The target is a DUF6900 domain-containing protein from Alphaproteobacteria, possibly a single domain of it. Its site is largely helical: one stretch mixes leucines with charged side chains and runs into a loop, and another is rich in alanine.

Target sequence: MQLTPGDDAMPDKTTPAKGPSEALLLEIATRHFHSIETLETQNSDRLDFHDVAVWAIRAALEAAYAAGHAAATKR

The binder is an antibody Fv, which starts as: VH: QVQLQQWGAGLLKPSETLSLTCAVYGGSLSGSWWSWIRQPPGKGLEWIGEIDSGRNTNYNPSLKSRVTMSVDTSKNQFSLKVSSVTAADTAVYFCARLPNFIYALDVWGKGTTVTVSS VL: QSVLTQPPSASGTPGQRVSISCSGSSSNIGKTLVWWYQQLPGTAPKLLIFLNDERPSGVPDRFSGSKSGTSASLAISGLRSEDEADYYCAAFDPSLRASVFGTGTKVTVL

A model of the two together, with the target as the first chain:
């Protein structure tokens, strides 16, 4: 991933690294949360609200953290 | 470096239960899903299912009624059972690791040949 | 029923580029990521490409992956005789809560 010159020529000062891809976030979510097939709102409480287990939340957060760490060390 | 060693009965009669075990060396069961994949002679790979250290499972829908997976955290092992086998269950069975981060089957066992007599 | 479709075979001469398609659906490749596995004769599969286009350590850069829409592709440039193997794509289908493999492609080096 390359940053453009100008306002992001020095991205490590105040600009955080770019987040993980939407596809990777969805991969993590769908693997750990049984009822989730999308992270986009479907504009319906029935489709947007999910009961999830705390151990699944921990696993997903740990996976996202590992992905962020790996992305930062690749630069 | 993680390594997988697998074993189980290789010759079964129809209606028996296939039972395979995979031991994990050089790593923990946590932080990964643990998978079983099979390959009938001369055919492609078929995913059977996966289990994590908390005993959550995902199973191939076409096999789900006959498949049970389990973990033994004290022995660092996971296992597969397939009930009511037929000749169609004849295959090489592989265990494999699916780490939570890359979600790739990155370490594979060597395979166990299971033959169900006709 | 849920399977990723690959051509049954592909071939080339040494030094050529071979591409293998993997066709899925909006419920799998269209939503999530794609993996590729290489299986040499008589061996267990090994990981070749992960997260659409990443190579694990030890996989040469002549192997590359891509994904567009509901399809993915594996390319082998500079084809070598040791690339003669079966190749499988894979993806997770959240609607089934199941991983699905492609049908497999035998690559032959002529």
């Amino acid at each position: 991933m390359q940053l453009t010159p100008g306002d992001d020529a020095m991205p490590d000062k105040t600009t955080p690294a770019k987040g993980p891809s939407e596809a990777l976030l969805l991969e993590i979510a769908t693997r750990h949360f049984h009822s989730i097939e999308t992270l986009e709102t479907q504009n319906s409480d029935r489709l947007d609200f999910h009961d999830v287990a705390v151990w699944a939340i921990r696993a997903a957060l740990e996976a996202a953290y590992a992905a962020g760490h790996a992305a930062a060390t690749k630069r | 470096q993680v390594q997988l060693q697998q074993w189980g009965a290789g010759l079964l009669k129809p209606s028996e239960t296939l039972s395979l075990t995979c031991a994990v060396y050089g790593g923990s069961l946590s932080g990964s899903w643990w998978s079983w994949i099979r390959q009938p002679p001369g055919k492609g790979l078929e995913w059977i299912g996966e289990i994590d250290s908390g005993r959550n499972t995902n199973y191939n829908p076409s096999l789900k009624s006959r498949v049970t997976m389990s973990v033994d955290t004290s022995k660092n092992q996971f296992s597969l059972k397939v009930s009511s086998v037929t000749a169609a269950d004849t295959a090489v069975y592989f265990c494999a690791r699916l780490p939570n981060f890359i979600y790739a089957l990155d370490v594979w066992g060597k395979g166990t040949t299971v033959t169900v007599s006709s | 029923q849920s399977v990723l479709t690959q051509p049954p075979s592909a071939s080339g001469t040494p030094g050529q580029r071979v591409s293998i398609s993997c066709s899925g659906s909006s419920s799998n490749i269209g939503k999530t990521l794609v993996w590729w596995y290489q299986q040499l004769p008589g061996t267990a599969p090994k990981l070749l490409i992960f997260l659409n286009d990443e190579r694990p350590s030890g996989v040469p850069d002549r192997f590359s992956g891509s994904k567009s829409g509901t399809s993915a592709s594996l390319a082998i440039s500079g084809l070598r005789s040791e690339d003669e193997a079966d190749y499988y794509c894979a993806a997770f289908d959240p609607s089934l809560r199941a991983s699905v493999f492609g049908t497999g492609t035998k690559v032959t080096v002529l």

All structures and outcomes here are computed, with no experiment behind them. Numbering is sequential along each chain and follows no antibody scheme. Binder residues are marked heavy or light, and unmarked residues are the target's.

At the start, heavy Y103 in CDR-H3 lies against E27, I28 and R31 and hydrogen-bonds to H32, while heavy F101 covers A66, A67 and A70. The light chain follows the helix from A23 to R31 and reaches H34 and E37 in the loop. Each candidate is built on the best design so far, and only improvements are carried forward.

According to the prediction, light L33R/R97G binds worse than the starting design. Light L33 in CDR-L1 ordinarily rests on A23, L24 and E27, and light R97 in CDR-L3 hydrogen-bonds to H34 and the backbone of T30 and R31. The candidate cannot be placed reliably. A charge on a nonpolar patch or the missing arginine could each be responsible.

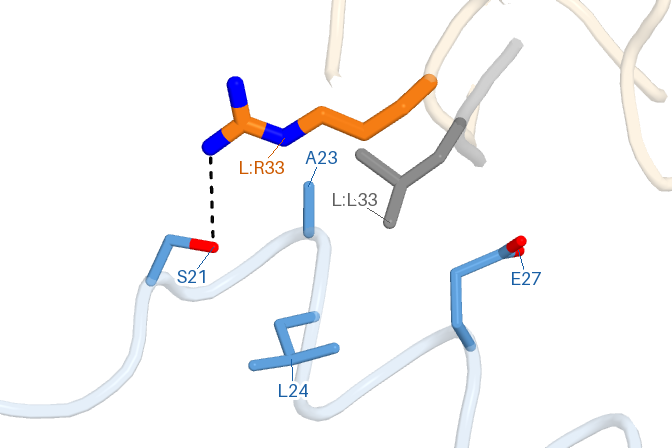
Light L33R is shown near S21, A23, L24 and E27, with the old side chain gray, the new one orange and target residues blue. Only one of the repeated predictions is pictured each time, with dashes for its possible hydrogen bonds; the text follows the consensus of the predictions, so the two can differ.

The light T32K/L33N mutant looks like a step backward in the model. Light T32 only grazes E27 and T30, whereas light L33 supplies hydrophobic contact that asparagine would probably replace poorly. Again there is no trustworthy pose, and although both candidates so far remove this leucine, neither tests it alone.

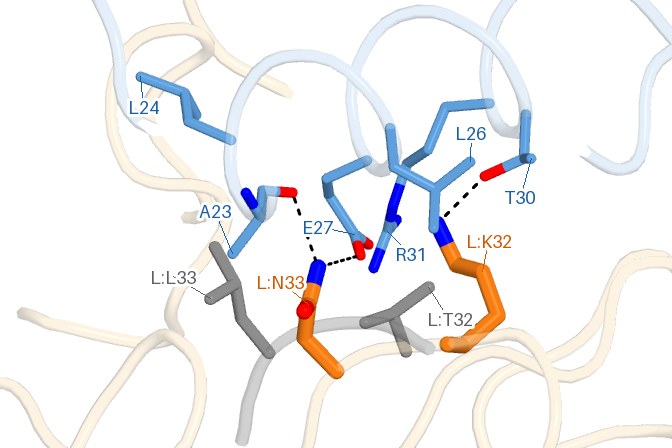
Light T32K/L33N is shown with A23, L24, E27 and T30.

Carrying heavy N100S/Y103L, the binder roughly matches the starting design in predicted binding. In CDR-H3, heavy S100 meets A63 where the asparagine met H32, and heavy L103 touches L24 and E27, giving up the tyrosine's contacts with I28, R31 and H32. Heavy W33, N58 and L98 pick up R31 while light-chain contacts with E27 and E37 lapse, so gains may offset losses.

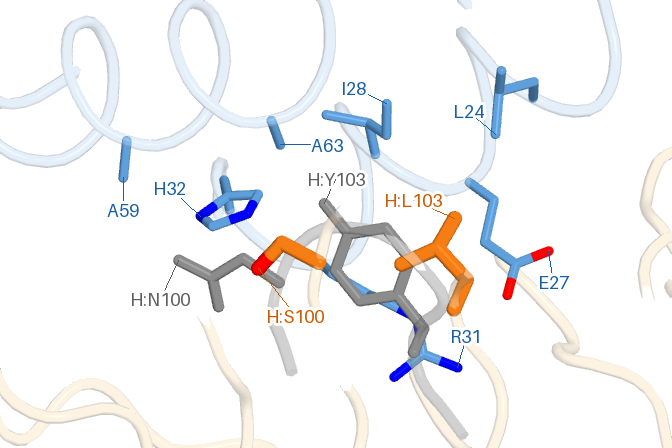
Heavy N100S/Y103L is shown with L24, E27, R31, H32 and A63.

Light E54W is predicted to bind no differently from the starting design. This CDR-L2 position trades a salt bridge with K74 for nonpolar contact with A71. Elsewhere, light K31 gains L26 and light R97 loses its hydrogen bond to H34. The salt bridge appears replaceable.

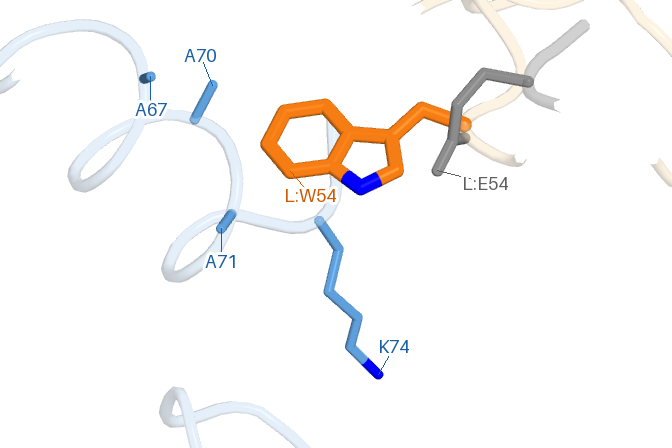
Light E54W is shown beside A71 and K74.

Light P94K/S95Y comes out of the calculation as a setback. In the existing CDR-L3, light P94 sits on T30 and light S95 hardly reaches E37. Losing the proline may loosen the loop, but the candidate's placement is too uncertain to tell.

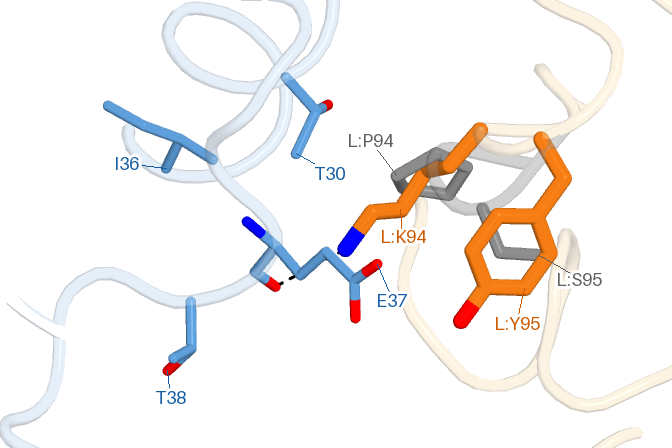
Light P94K/S95Y is shown with T30, I36 and E37.

With heavy N56Q and light S99D, the binder outperforms the starting design in predicted binding. The longer heavy Q56 in CDR-H2 settles against W55, which the asparagine only brushed. Light D99 in CDR-L3 turns a marginal contact with R31 into a salt bridge, despite the like charge of E27 nearby. Heavy W33 and N58 also engage R31, and the backbone of heavy T57 bonds to H34, while light K31 releases E37 and light L33 releases E27. Enclosing R31 more fully is a plausible reason, though neither substitution is tested alone. This becomes the best design so far.

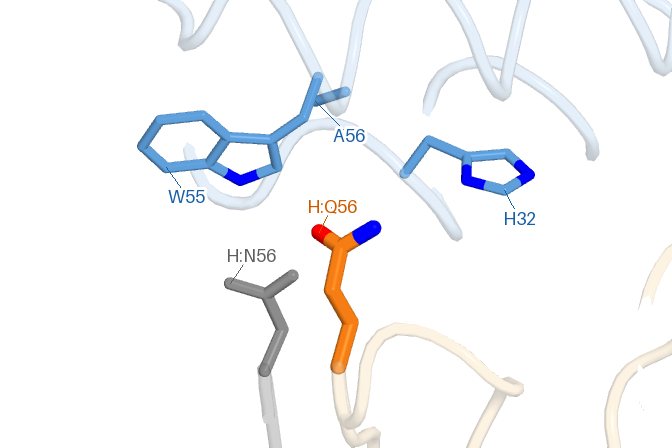
Heavy N56Q is shown with H32, W55 and A56.

The prediction puts heavy F101L level with the best design so far. Leucine covers A66 and A70 just as phenylalanine does, which suggests that these small methyl side chains need no aromatic partner.

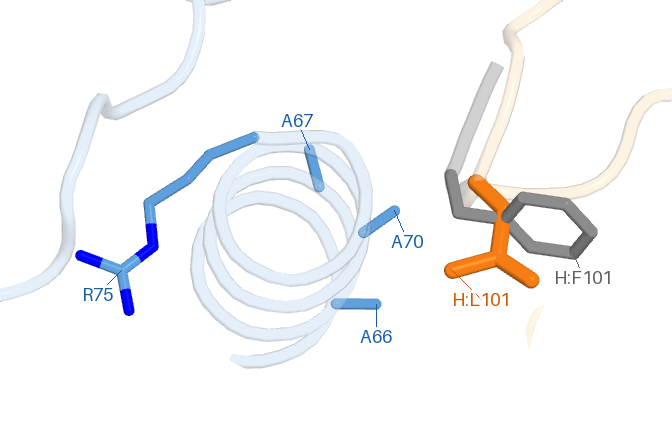
Heavy F101L is shown against A66, A67 and A70.

Heavy W33Y/Q56I looks like a loss in modelled binding. Heavy W33 in CDR-H1 lies against both R31 and H32, whereas tyrosine keeps H32 but exchanges the packing on R31 for a hydrogen bond to its backbone. Heavy I56 contacts A56 in place of W55. The broad indole may suit the arginine better, but the loss of the glutamine could matter too.

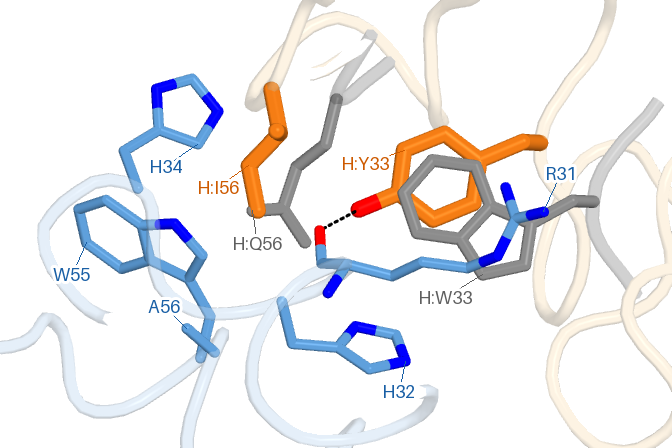
Heavy W33Y/Q56I is shown with R31, H32, W55 and A56.

The binder carrying heavy N100D is computed to outperform the best design so far. Both side chains touch A63, and the other changes are losses: heavy L98 leaves R31, and heavy Y103 no longer bonds to H32. Aspartate adds negative charge at almost the same size, but the contacts do not explain the gain. The substitution is kept.

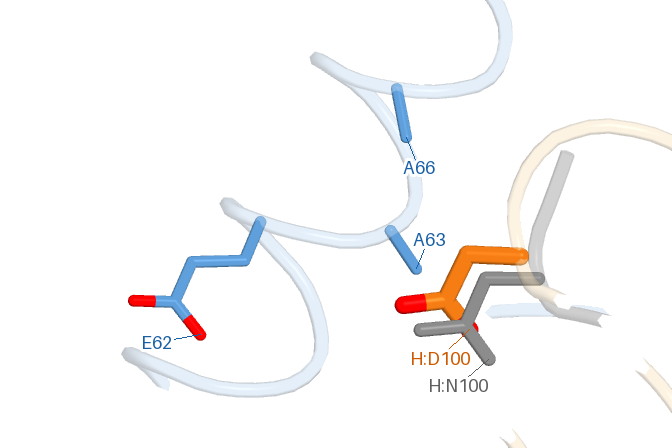
Heavy N100D is shown with E62, A63 and A66.

By the prediction, light K31R binds about as well as the best design so far. Arginine preserves the charge and the contact with L26, and adds a hydrogen bond to the backbone of E37 that brings no evident benefit.

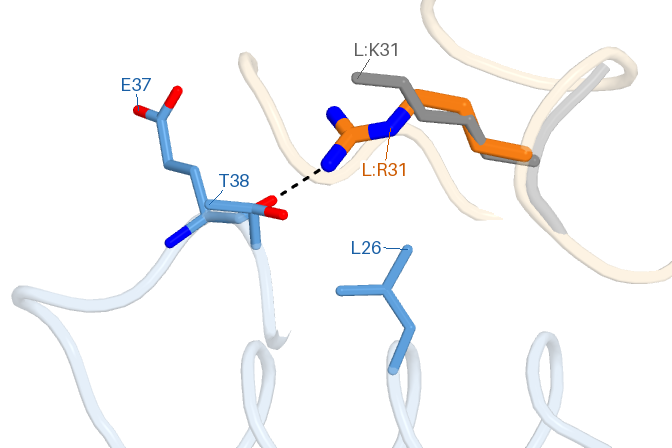
Light K31R is shown with L26, E37 and T38.

Heavy E50D with light K31L looks like a large step backward in the model. Heavy D50 in CDR-H2 still forms a salt bridge with R31, and light L31 still meets L26. Heavy F101 gains contact with A67 and A70 as light R97 loses its packing against T30. These modest shifts hardly explain the drop, though a shorter acid may hold R31 less well, or the lysine's charge may matter.

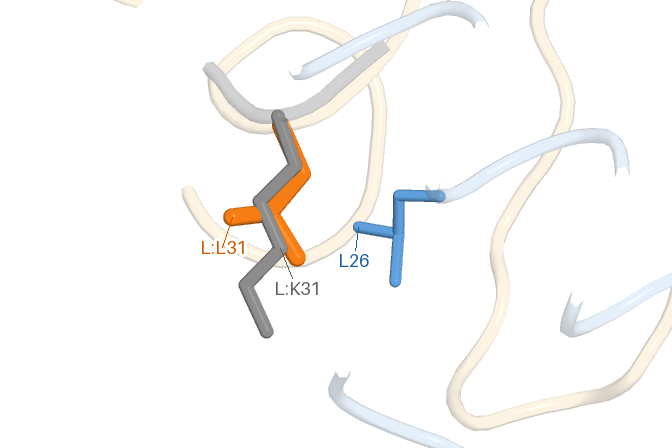
Light K31L is shown beside L26.

With heavy N58Q and light T32D, the binder falls far short of the best design so far in predicted binding. Beforehand, heavy N58 in CDR-H2 hydrogen-bonds to the backbone of R31, and light T32 skims A23 and E27. No dependable pose emerges afterward. A longer amide might spoil that bond, and an aspartate might repel E27.

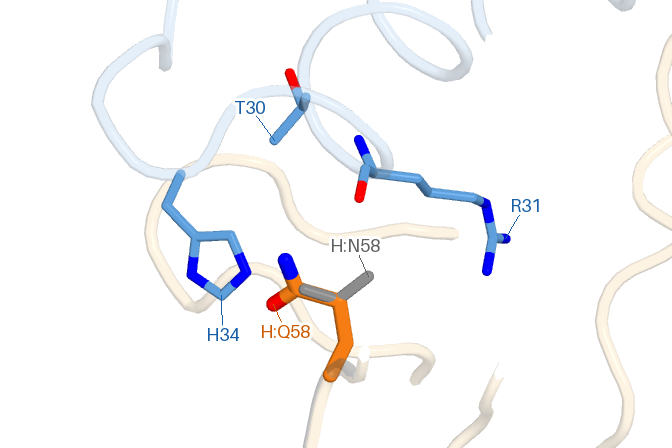
Heavy N58Q is shown with T30, R31 and H34, the candidate being laid onto the earlier design's pose.

Light S95R leaves predicted binding essentially unchanged. Although arginine could in principle pair with E37, it makes only the same glancing contact as serine.

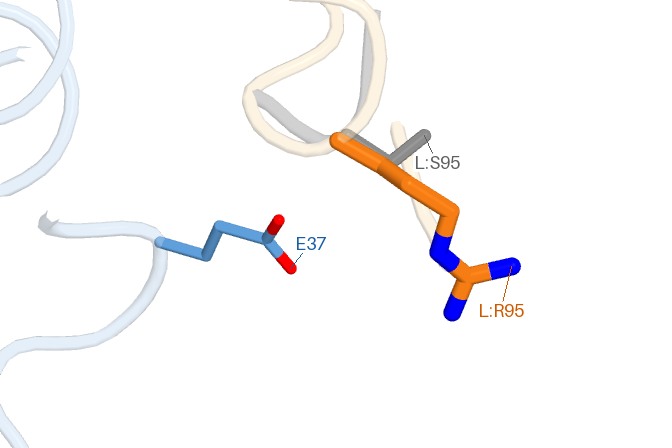
Light S95R is shown near E37.

Honestly, light F92H looks like a wash in the model. In CDR-L3, the histidine ring stays against E27 and R31 and replaces packing on T30 with a hydrogen bond. Light R97 meanwhile loses its packing on T30 and its bond to the R31 backbone, which may cancel any gain.

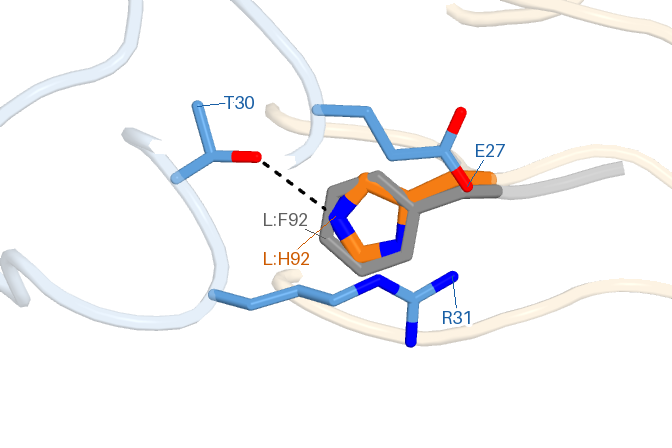
Light F92H is shown with E27, T30 and R31.

The candidate carrying heavy N58Q/F101M is predicted to underperform the best design so far by a wide margin. Heavy Q58 loses the bond to the R31 backbone, while heavy M101 firms up a faint contact with A66. Heavy W33, T57 and Y103 lose contacts with R31, H34 and L24 respectively, although heavy Y103 bonds to H32 and light R97 to the H34 backbone. Both candidates containing heavy N58Q fare very poorly, which suggests, without isolating it, that the asparagine's length matters.

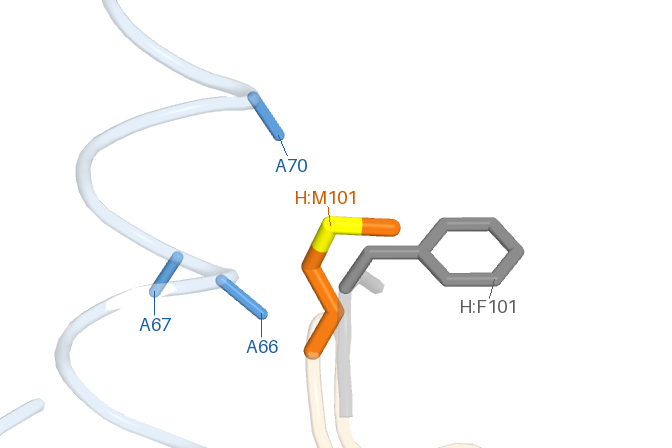
Heavy F101M is shown against A66, A67 and A70.

According to the prediction, heavy D100L with light D99T binds far worse than the best design so far. Heavy L100 still touches A63, but light T99 cannot form the salt bridge with R31, and a regained bond from heavy Y103 to H32 does not compensate. Two acids disappear together, so the salt bridge may be only part of the cost.

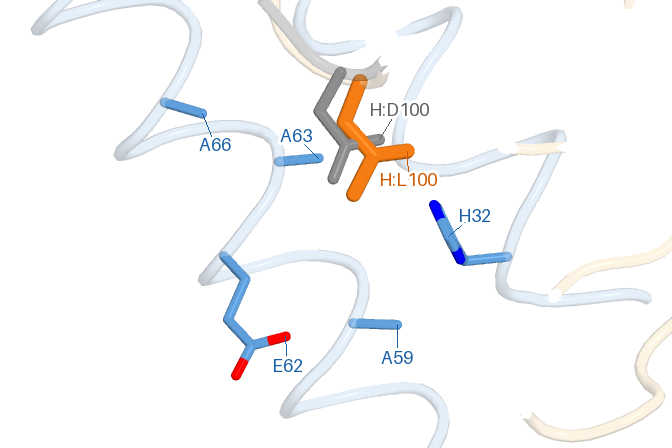
Heavy D100L is shown with H32, E62, A63 and A66.

Heavy D100V alone looks like a step down in computed binding. Valine keeps the contact with A63, and heavy L98 and F101 even gain R31 and A70. The contacts offer no explanation, but aspartate now beats both asparagine and valine, so its charge may be what helps.

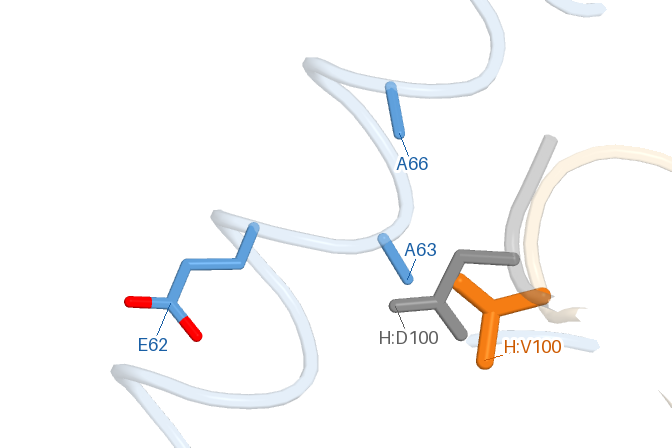
Heavy D100V is shown with E62, A63 and A66.

Carrying heavy D52N and light L51D, the binder surpasses the best design so far in predicted binding. Heavy residue 52 in CDR-H2 only brushes H32 in either form, and light residue 51 in CDR-L2 has no lasting target contact. However, heavy Q56 now hydrogen-bonds to both the side chain and backbone of H32 and rests on A56, while light R97 loses its bond to the R31 backbone. The benefit seems indirect and cannot be assigned to either substitution. Both are kept.

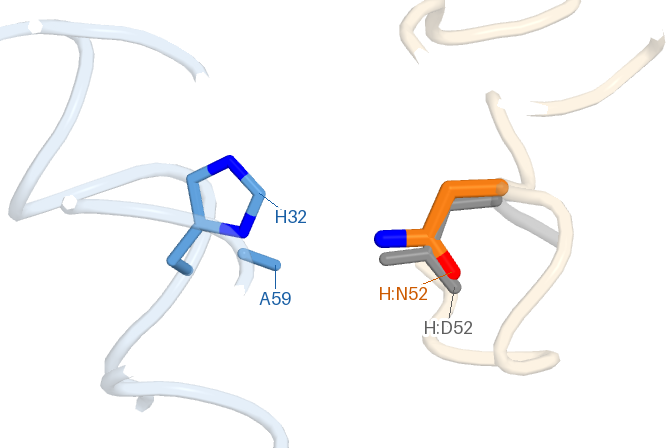
Heavy D52N is shown with H32 and A59.

The best design overall combines heavy D52N/N56Q/N100D with light L51D/S99D. It is predicted to bind far better than the start, and its interface is modelled with confidence.

Final sequence: VH: QVQLQQWGAGLLKPSETLSLTCAVYGGSLSGSWWSWIRQPPGKGLEWIGEINSGRQTNYNPSLKSRVTMSVDTSKNQFSLKVSSVTAADTAVYFCARLPDFIYALDVWGKGTTVTVSS VL: QSVLTQPPSASGTPGQRVSISCSGSSSNIGKTLVWWYQQLPGTAPKLLIFDNDERPSGVPDRFSGSKSGTSASLAISGLRSEDEADYYCAAFDPSLRADVFGTGTKVTVL

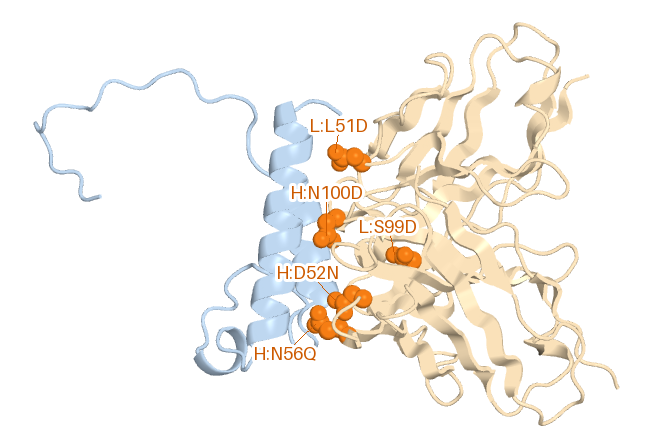
The final complex is shown with the target pale blue, the binder pale orange and the side chains that differ from the start as orange spheres.

The predictions favor a binder that surrounds R31, with acids at heavy E50 and light D99, rings at heavy W33, heavy Y103 and light F92, and a short amide at heavy N58 for its backbone. Beside this core, the amide of heavy Q56 bonds to H32, and light R97 donates hydrogen bonds to the backbone of T30, F33 and H34. Light L33, W35 and P94 provide nonpolar surface along the helix from A23 to T30. Aspartate is favored at heavy 100, as is the pairing of heavy N52 with light D51, for less clear reasons.

There is latitude for leucine at heavy 101, histidine at light 92, tryptophan at light 54 and arginine at light 31 or 95, none with a predicted gain. The changes to avoid, mostly judged from paired substitutions, are lengthening heavy N58, shortening heavy E50, removing the acid at light D99, making heavy 100 hydrophobic, making light L33 polar, and replacing heavy W33, heavy Q56, light P94 or light R97.